Mutating an antibody Fv against a DUF3572 domain-containing protein

The antibody covered a mostly helical surface of a DUF3572 domain-containing protein from Alphaproteobacteria, where leucines, alanines and a methionine lay alongside polar side chains and loops. All structures and binding effects described here were computed, and none was measured in an experiment.

Target sequence: MREQGRARDNGPCMVRPDPAPDPETLALMALAYIAGDSDLLERFLALSGLDLEGLKARAQDPNLLGAILDFLLAHEPDLMAFASHSQVLPESIAAARRKLPGAAIID

Starting antibody: VH: EVQLVESGGGLVKPGGSLKLSCAASGFTIKKYFMSWVRQTPEKRLEWVAMILPHVDITYYPDSVKGRFTISRDNAKNTLYLQMSSLRSEDTAMYYCARPEYPLRPLYWGQGTLVTVSA VL: DIQMTQSPASQSASLGESVTITCLASQTVLIALAWYQQKPGKSPQLLIYAASKLQDGVPSRFSGSGSGTKFSFKISSLQAEDFVSYYCQQSISPFTTFGGGTKLEIK

Folding the sequences together gives this model.
Amino acid sequence: MREQGRARDNGPCMVRPDPAPDPETLALMALAYIAGDSDLLERFLALSGLDLEGLKARAQDPNLLGAILDFLLAHEPDLMAFASHSQVLPESIAAARRKLPGAAIID
Amino acid sequence: EVQLVESGGGLVKPGGSLKLSCAASGFTIKKYFMSWVRQTPEKRLEWVAMILPHVDITYYPDSVKGRFTISRDNAKNTLYLQMSSLRSEDTAMYYCARPEYPLRPLYWGQGTLVTVSA
Amino acid sequence: DIQMTQSPASQSASLGESVTITCLASQTVLIALAWYQQKPGKSPQLLIYAASKLQDGVPSRFSGSGSGTKFSFKISSLQAEDFVSYYCQQSISPFTTFGGGTKLEIK
Repeated sequence: MREQGRARDNGPCMVRPDPAPDPETLALMALAYIAGDSDLLERFLALSGLDLEGLKARAQDPNLLGAILDFLLAHEPDLMAFASHSQVLPESIAAARRKLPGAAIID
Repeated sequence: EVQLVESGGGLVKPGGSLKLSCAASGFTIKKYFMSWVRQTPEKRLEWVAMILPHVDITYYPDSVKGRFTISRDNAKNTLYLQMSSLRSEDTAMYYCARPEYPLRPLYWGQGTLVTVSA
Repeated sequence: DIQMTQSPASQSASLGESVTITCLASQTVLIALAWYQQKPGKSPQLLIYAASKLQDGVPSRFSGSGSGTKFSFKISSLQAEDFVSYYCQQSISPFTTFGGGTKLEIK
């Protein structure tokens, strides 16, 4: 166990949540989620400006993976549905986006 | 009733090529994730290809990337695995599978045997 | 790739006993873990998905638990038909992997 500056509350629910998957894995989960819903896929393509061949060519490109997370992060109902489906915190999705290329710096 | 029927297995020499087919019935192949999973003589299960619904985005493990190509013909409702540069370690029973999201195979075919031997 | 380490590779047990099989993932797969049974000459059959949920028609003597990187599969009150092979599978992304398998043999 690593040393920590502050311990969690010692109440009955003293459980550490599992760490989020690495950013590329999380983005691949998101791509699979989007691809499984034809309406969601169409909206992503329309907003990203990609056609199907463009998406296919870049499916493992970290820049595309970042854009996939951007799409979810831009639409709270979609973000919350994906987060619930995948059992990750929405904050973890935002953190993963910042670790992928092409992240906007928002001050 | 979902059915998956593989064919095209056989004996092939190292360096050779083989194309497997999987005829699907009871569902529209375009709308589902589809995969190929092989079982080696040592009984290990190895995923070798995945294709996403609605788009032809494909994924492969490093062990077969560049040598295997998954594809589908939506009009024939048929999945394919084109294998090239075959090696002895590619000897296995090859299963066509339909994963249910989150990508766990629920429906499997009966398998088709591929033997790579000099 | 996410490595799945399944143990033991083989296990002997008697009718009516309980056995536990373990899978360890090299990185978190959250709860995206499934367990399969394979009878000789047959394709694998799904028993447990989402780490702990029984597939429809699976007897309640089968159970699964765990999250993140460590998962357990238990068979209580072993029946004659249970002495076959079992596999775990992580499916957090399209890069899915299987455990090495466990052969369960009658004593």

Residues were numbered sequentially along each chain. In the starting model, heavy-chain CDR-H2 lay across target L28, A35, S38 and a helical stretch from L52 to Q60, while heavy-chain F33 and Y101 met target A32. The light chain covered target P21, T25, L28, M29, Q60 and Q87, and its framework hydrogen-bonded to target D18. This antibody was the first working design.

1. Heavy-chain Y101K with light-chain I92L + F95Y was predicted to bind worse than the working design. The lysine formed a salt bridge with target D18 but gave up the tyrosine's packing on A32, Y33 and H85. In a shifted pose, light-chain L92 made only a backbone hydrogen bond to target T25, and Y95 lost target L28 and Q60. The new polar contacts apparently did not repay the lost packing.

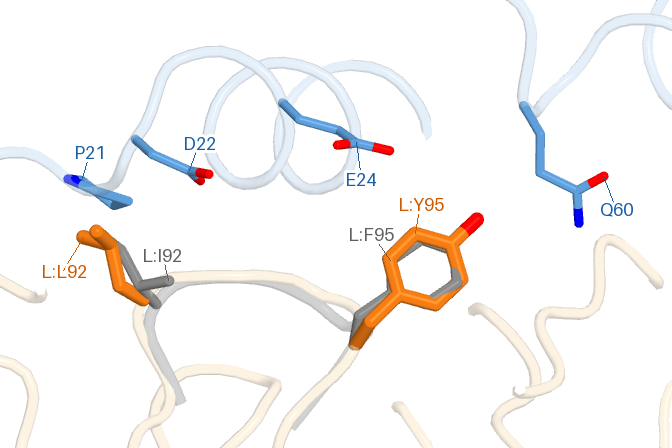
Light-chain I92L + F95Y (old side chains gray, new orange) near target P21, D22, E24 and Q60 (blue), with the old binder superimposed on the new pose. Only one of the repeated predictions is pictured each time, with dashes for its possible hydrogen bonds; the text goes by what most predictions agree on, which may be fewer bonds.

2. Heavy-chain T58I + Y101L with light-chain I31T outperformed the working design in silico and replaced it. Light-chain T31 hydrogen-bonded to target Q87, a polar residue that isoleucine had only rested against. Heavy-chain L101 kept just target H85, I58 made no lasting contact, and Y59 gained a hydrogen bond to the backbone of target A59. The new bonds may have helped, although no mutation was tested alone.

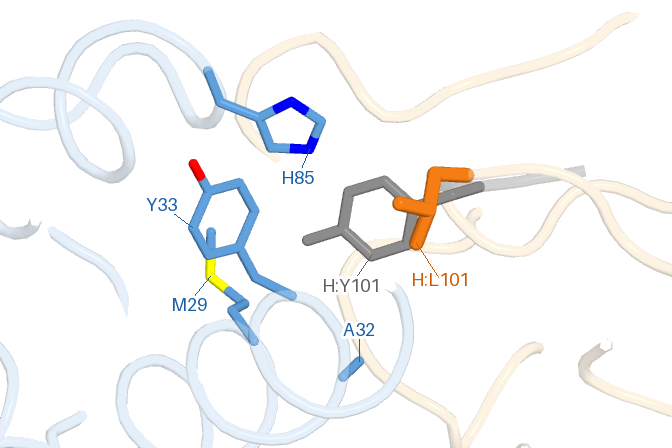
Heavy-chain Y101L beside target M29, A32, Y33 and H85.

3. Heavy-chain F33Y + D56N with light-chain T28A was predicted to weaken binding greatly. The pose moved, and all three positions lost their target partners: A32 and G36 for heavy-chain 33, K56 for heavy-chain 56, and P21 for light-chain 28. Even modest chemical changes could together unsettle several loops.

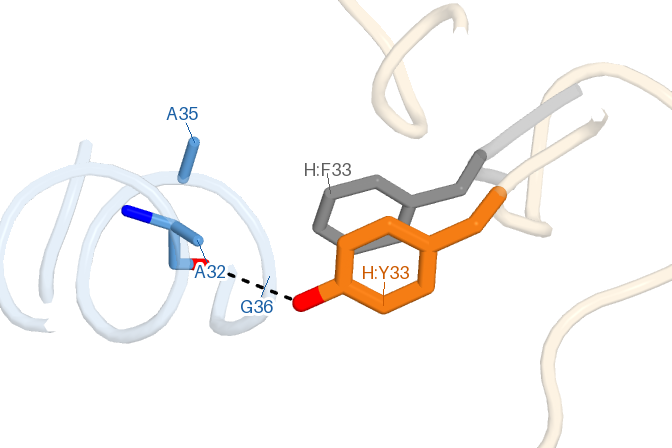
Heavy-chain F33Y beside target A32, A35 and G36.

4. Light-chain L30Y + T31R underperformed severely in silico. L30 had lain against target P21, and T31 had hydrogen-bonded to target Q87. Two larger side chains may have crowded these target loops, but the mutant could not be placed reliably enough to tell.

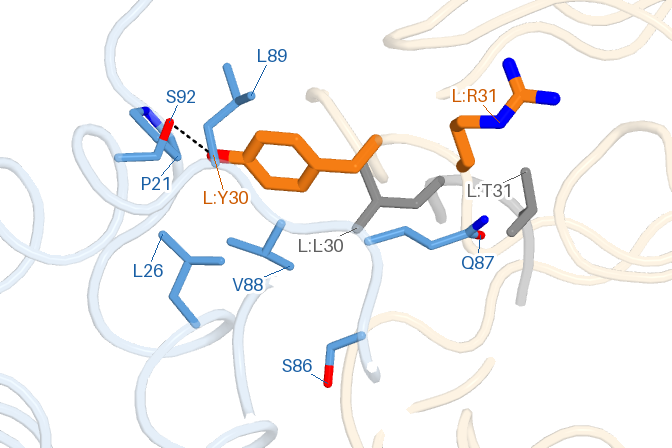
Light-chain L30Y + T31R near target P21, S86, Q87 and V88.

5. Heavy-chain L52I + V55I + L103A was predicted to bind far worse. I52 still met target A35, and I55 reached target L41 as well as L52, while A103 lost a faint contact with target A32. These small changes did not readily explain the drop. It may have been indirect, since heavy-chain F33, P53 and D56 lost target G36, A35 and K56, respectively.

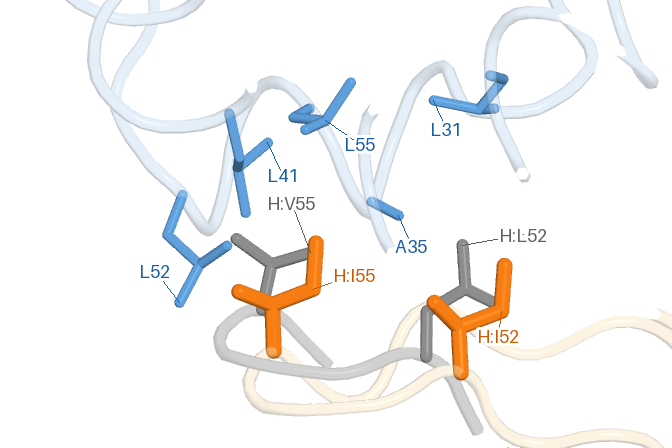
Heavy-chain L52I + V55I among target L31, A35, L41, L52 and L55.

6. Heavy-chain P53R with light-chain I92L + P94I also underperformed by a wide margin in silico, and gave no dependable complex. Heavy-chain P53 had sat on target A35, light-chain I92 had spanned target P21, T25 and M29, and P94 had grazed target L28. Because proline restricts the backbone, replacing two of them may have disturbed the loop shapes.

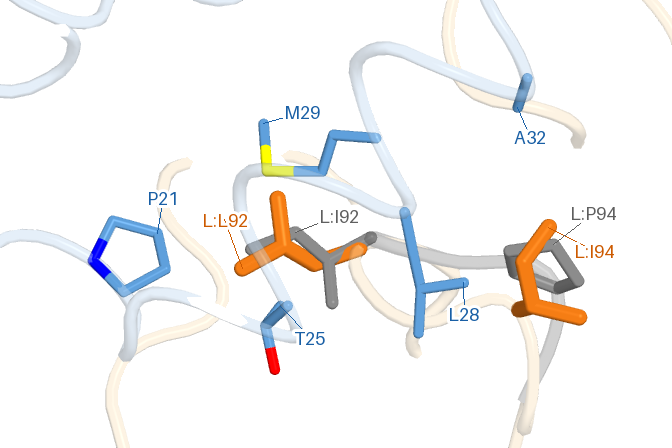
Light-chain I92L + P94I, superimposed on the earlier pose, near target P21, T25, L28, M29 and A32.

7. With heavy-chain L52V + Y59F and light-chain L30S, binding was predicted to weaken. Heavy-chain V52 only brushed target A32 and A35, and F59, lacking a hydroxyl, lost the hydrogen bond to target A59 along with firm packing. Light-chain S30 exchanged target P21 for a bond to the Q87 backbone. The smaller side chains seemed to fit less well, despite some new contacts in the shifted pose.

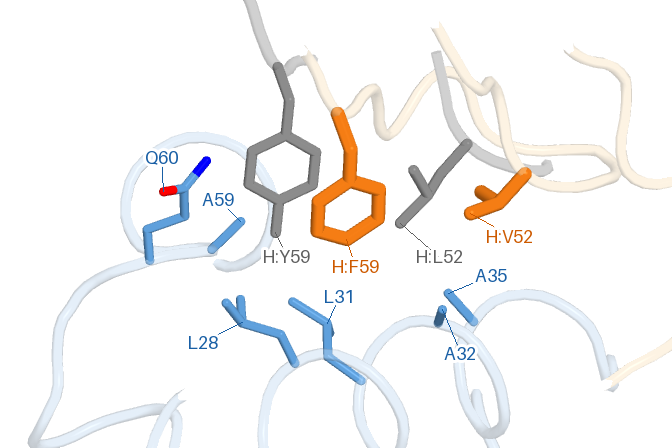
Heavy-chain L52V + Y59F near target L28, L31, A32, A35, A59 and Q60.

8. Heavy-chain H54N with light-chain S93T + F95Y was predicted to strengthen binding and became the working design. Heavy-chain N54 traded histidine's packing on target S38 and L41 for a hydrogen bond to the A35 backbone, a natural role for a short amide. Light-chain T93, with its added methyl, settled against target T25 and L28, while Y95 kept target L28 but lost Q60. The gains apparently outweighed the losses, which included heavy-chain Y59's bond to target A59.

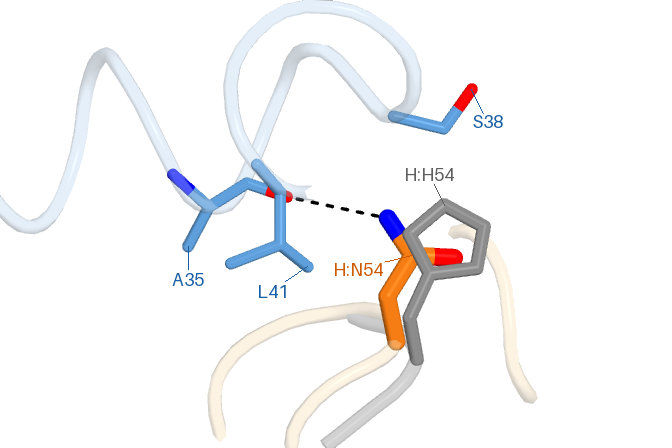
Heavy-chain H54N beside target A35, S38 and L41.

9. Heavy-chain V55I + I58T with light-chain T93S left predicted binding about the same and was not adopted. Heavy-chain I55 covered target L52 and L55 as valine had, and T58 made a backbone hydrogen bond to target Q60. Light-chain S93 loosened its hold on target T25 and L28. The effects may have been small or may have cancelled.

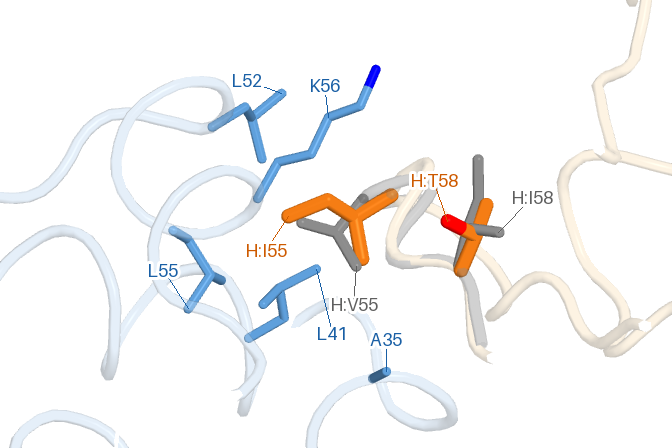
Heavy-chain V55I + I58T near target A35, L41, L52, L55 and K56.

10. Heavy-chain D56L + Y59L was predicted to bind much worse. Position 56 left the edge of target K56 for L41 and L52, and position 59 lost target L28 and Q60. As the pose shifted, heavy-chain N54 lost its hydrogen bond and V55 lost target L52. The new hydrophobic contact seemed to come at the expense of established ones.

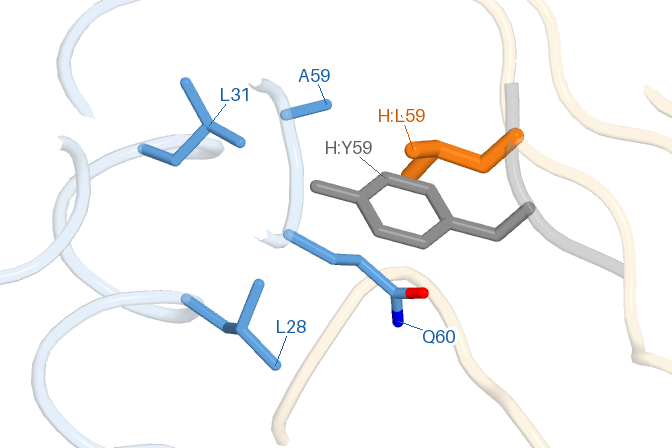
Heavy-chain Y59L beside target L28, L31, A59 and Q60.

11. Heavy-chain I57F with light-chain P94A + Y95D underperformed badly in silico. Heavy-chain I57 had fitted among target L31, L55 and A59, while light-chain Y95 and, faintly, P94 had touched target L28. A ring may have been too bulky for the first site and a charge unsuited to the second, but no trustworthy pose was available to check either idea.

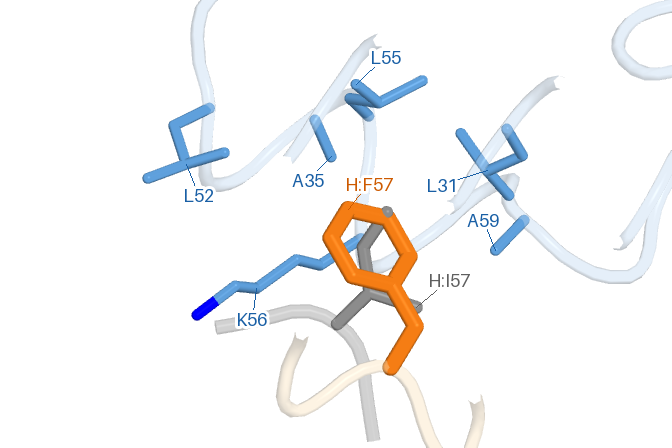
Heavy-chain I57F among target L31, A35, L52, L55, K56 and A59.

12. Heavy-chain P53A with light-chain L30V + P94E was predicted to weaken binding sharply. Heavy-chain A53 only skimmed target A35 and G36, and light-chain V30 kept target P21 but lost M29. Light-chain E94 brought a charge near nonpolar target L28 and A32. The pose moved, and heavy-chain I57 and Y59 lost target L31 and L28, suggesting a general loosening of the hydrophobic fit.

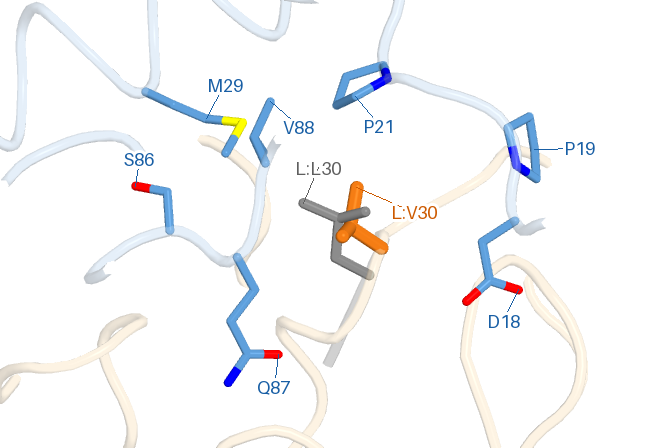
Light-chain L30V near target P19, P21, M29 and Q87.

13. Heavy-chain N54Y + I58L + L101W underperformed the working design in silico. W101 added a hydrogen bond to its packing on target H85, and position 58 stayed marginal. Y54, however, rested on target S38 without asparagine's bond to A35, and neighbouring P53 also lost that alanine. The loss around target A35 was a plausible cause.

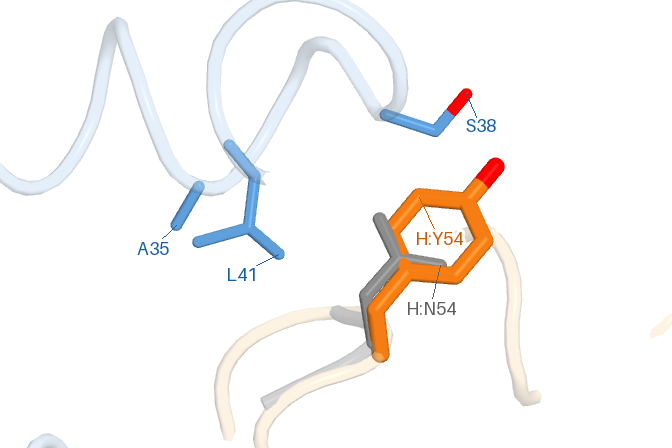
Heavy-chain N54Y beside target A35, S38 and L41.

14. Heavy-chain L52E + V55A with light-chain T31A was predicted to bind far worse. The mutations put a charge where leucine had met target A35, shortened the side chain facing target L52 and L55, and removed the hydroxyl available to target Q87. Any of these could have mattered, and the modelled complex was too uncertain to distinguish them.

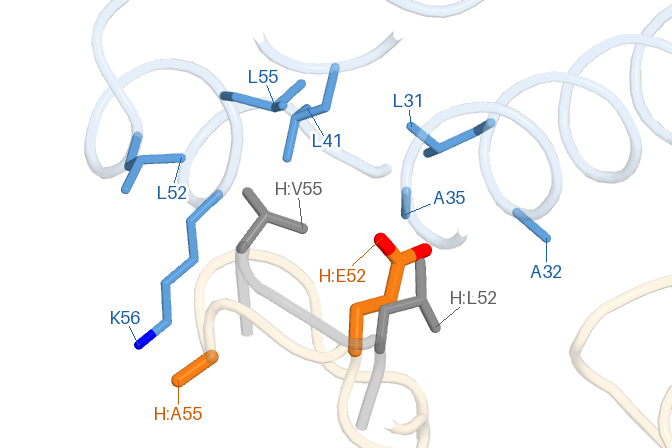
Heavy-chain L52E + V55A, superimposed on the earlier pose, near target L31, A35, L41, L52 and L55.

15. Heavy-chain I58T + L101Y was predicted to bind better and became the working design. Both mutations restored starting residues. Y101 packed against target Y33 and H85 and hydrogen-bonded to H85, whereas leucine had offered only packing on H85. T58 remained at the fringe of target Q60, though adjacent I57 regained target K56. Tyrosine seemed the likelier contributor, and the reversal suggested that light-chain I31T had driven the gain in mutant 2, but neither was isolated.

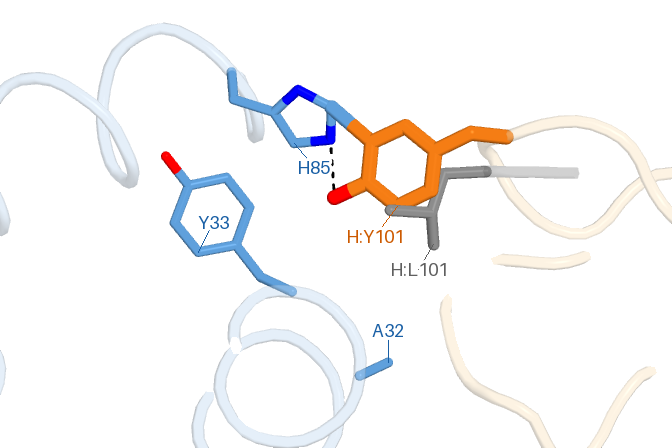
Heavy-chain L101Y beside target A32, Y33 and H85.

16. Heavy-chain F33Y + I57L with light-chain T28Q underperformed in silico. Heavy-chain Y33 and light-chain Q28 kept their packing and added hydrogen bonds to the backbones of target A32 and P19, respectively. Yet heavy-chain L57 lost target L55, and both heavy-chain Y59 and light-chain Y95 lost target L28. Extra hydrogen bonds again appeared unable to offset lost hydrophobic contact.

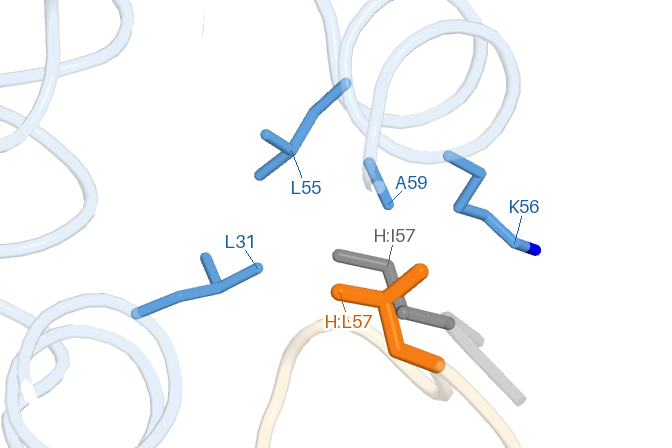
Heavy-chain I57L beside target L31, L55, K56 and A59.

The best design was mutant 15, which was predicted to bind far better than the starting antibody and had a confidently modelled interface. It differed from the start by heavy-chain H54N and light-chain I31T + S93T + F95Y.

Final antibody: VH: EVQLVESGGGLVKPGGSLKLSCAASGFTIKKYFMSWVRQTPEKRLEWVAMILPNVDITYYPDSVKGRFTISRDNAKNTLYLQMSSLRSEDTAMYYCARPEYPLRPLYWGQGTLVTVSA VL: DIQMTQSPASQSASLGESVTITCLASQTVLTALAWYQQKPGKSPQLLIYAASKLQDGVPSRFSGSGSGTKFSFKISSLQAEDFVSYYCQQSITPYTTFGGGTKLEIK

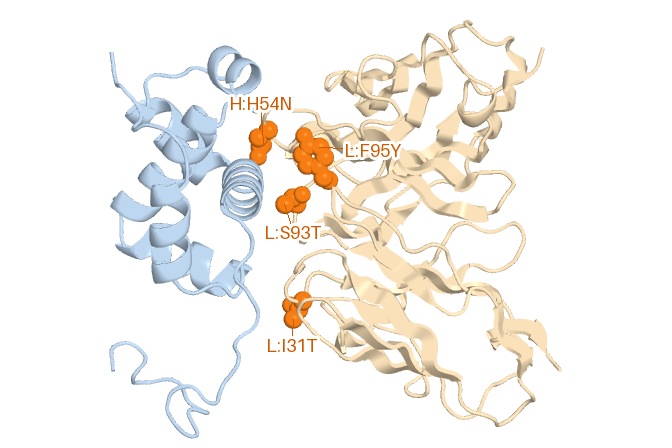
The final complex, with the target pale blue, the antibody pale orange and side chains that differ from the start as orange spheres.

The predictions favored a binder that kept the target's nonpolar helical surface closely covered. In the heavy chain, this meant F33 on target A32, L52 and P53 on target A35, branched aliphatic residues at 55 and 57 against target L31, L52 and L55, and Y59 on target L28. In the light chain, it meant L30 and I92 around target P21, T25 and M29, with T93 and an aromatic residue at 95 on target L28.

The favored polar contacts accompanied this packing: a short amide at heavy-chain 54 for the backbone of target A35, a small hydroxyl side chain at light-chain 31 for target Q87, and tyrosine at heavy-chain 101 for target H85. The predictions disfavored mutants that introduced charges into the interface, replaced heavy-chain P53 or light-chain P94, added bulk at heavy-chain 57 or light-chain 30 and 31, or gained hydrogen bonds while uncovering target L28. Because mutations always came in groups, each single-residue preference remained an inference.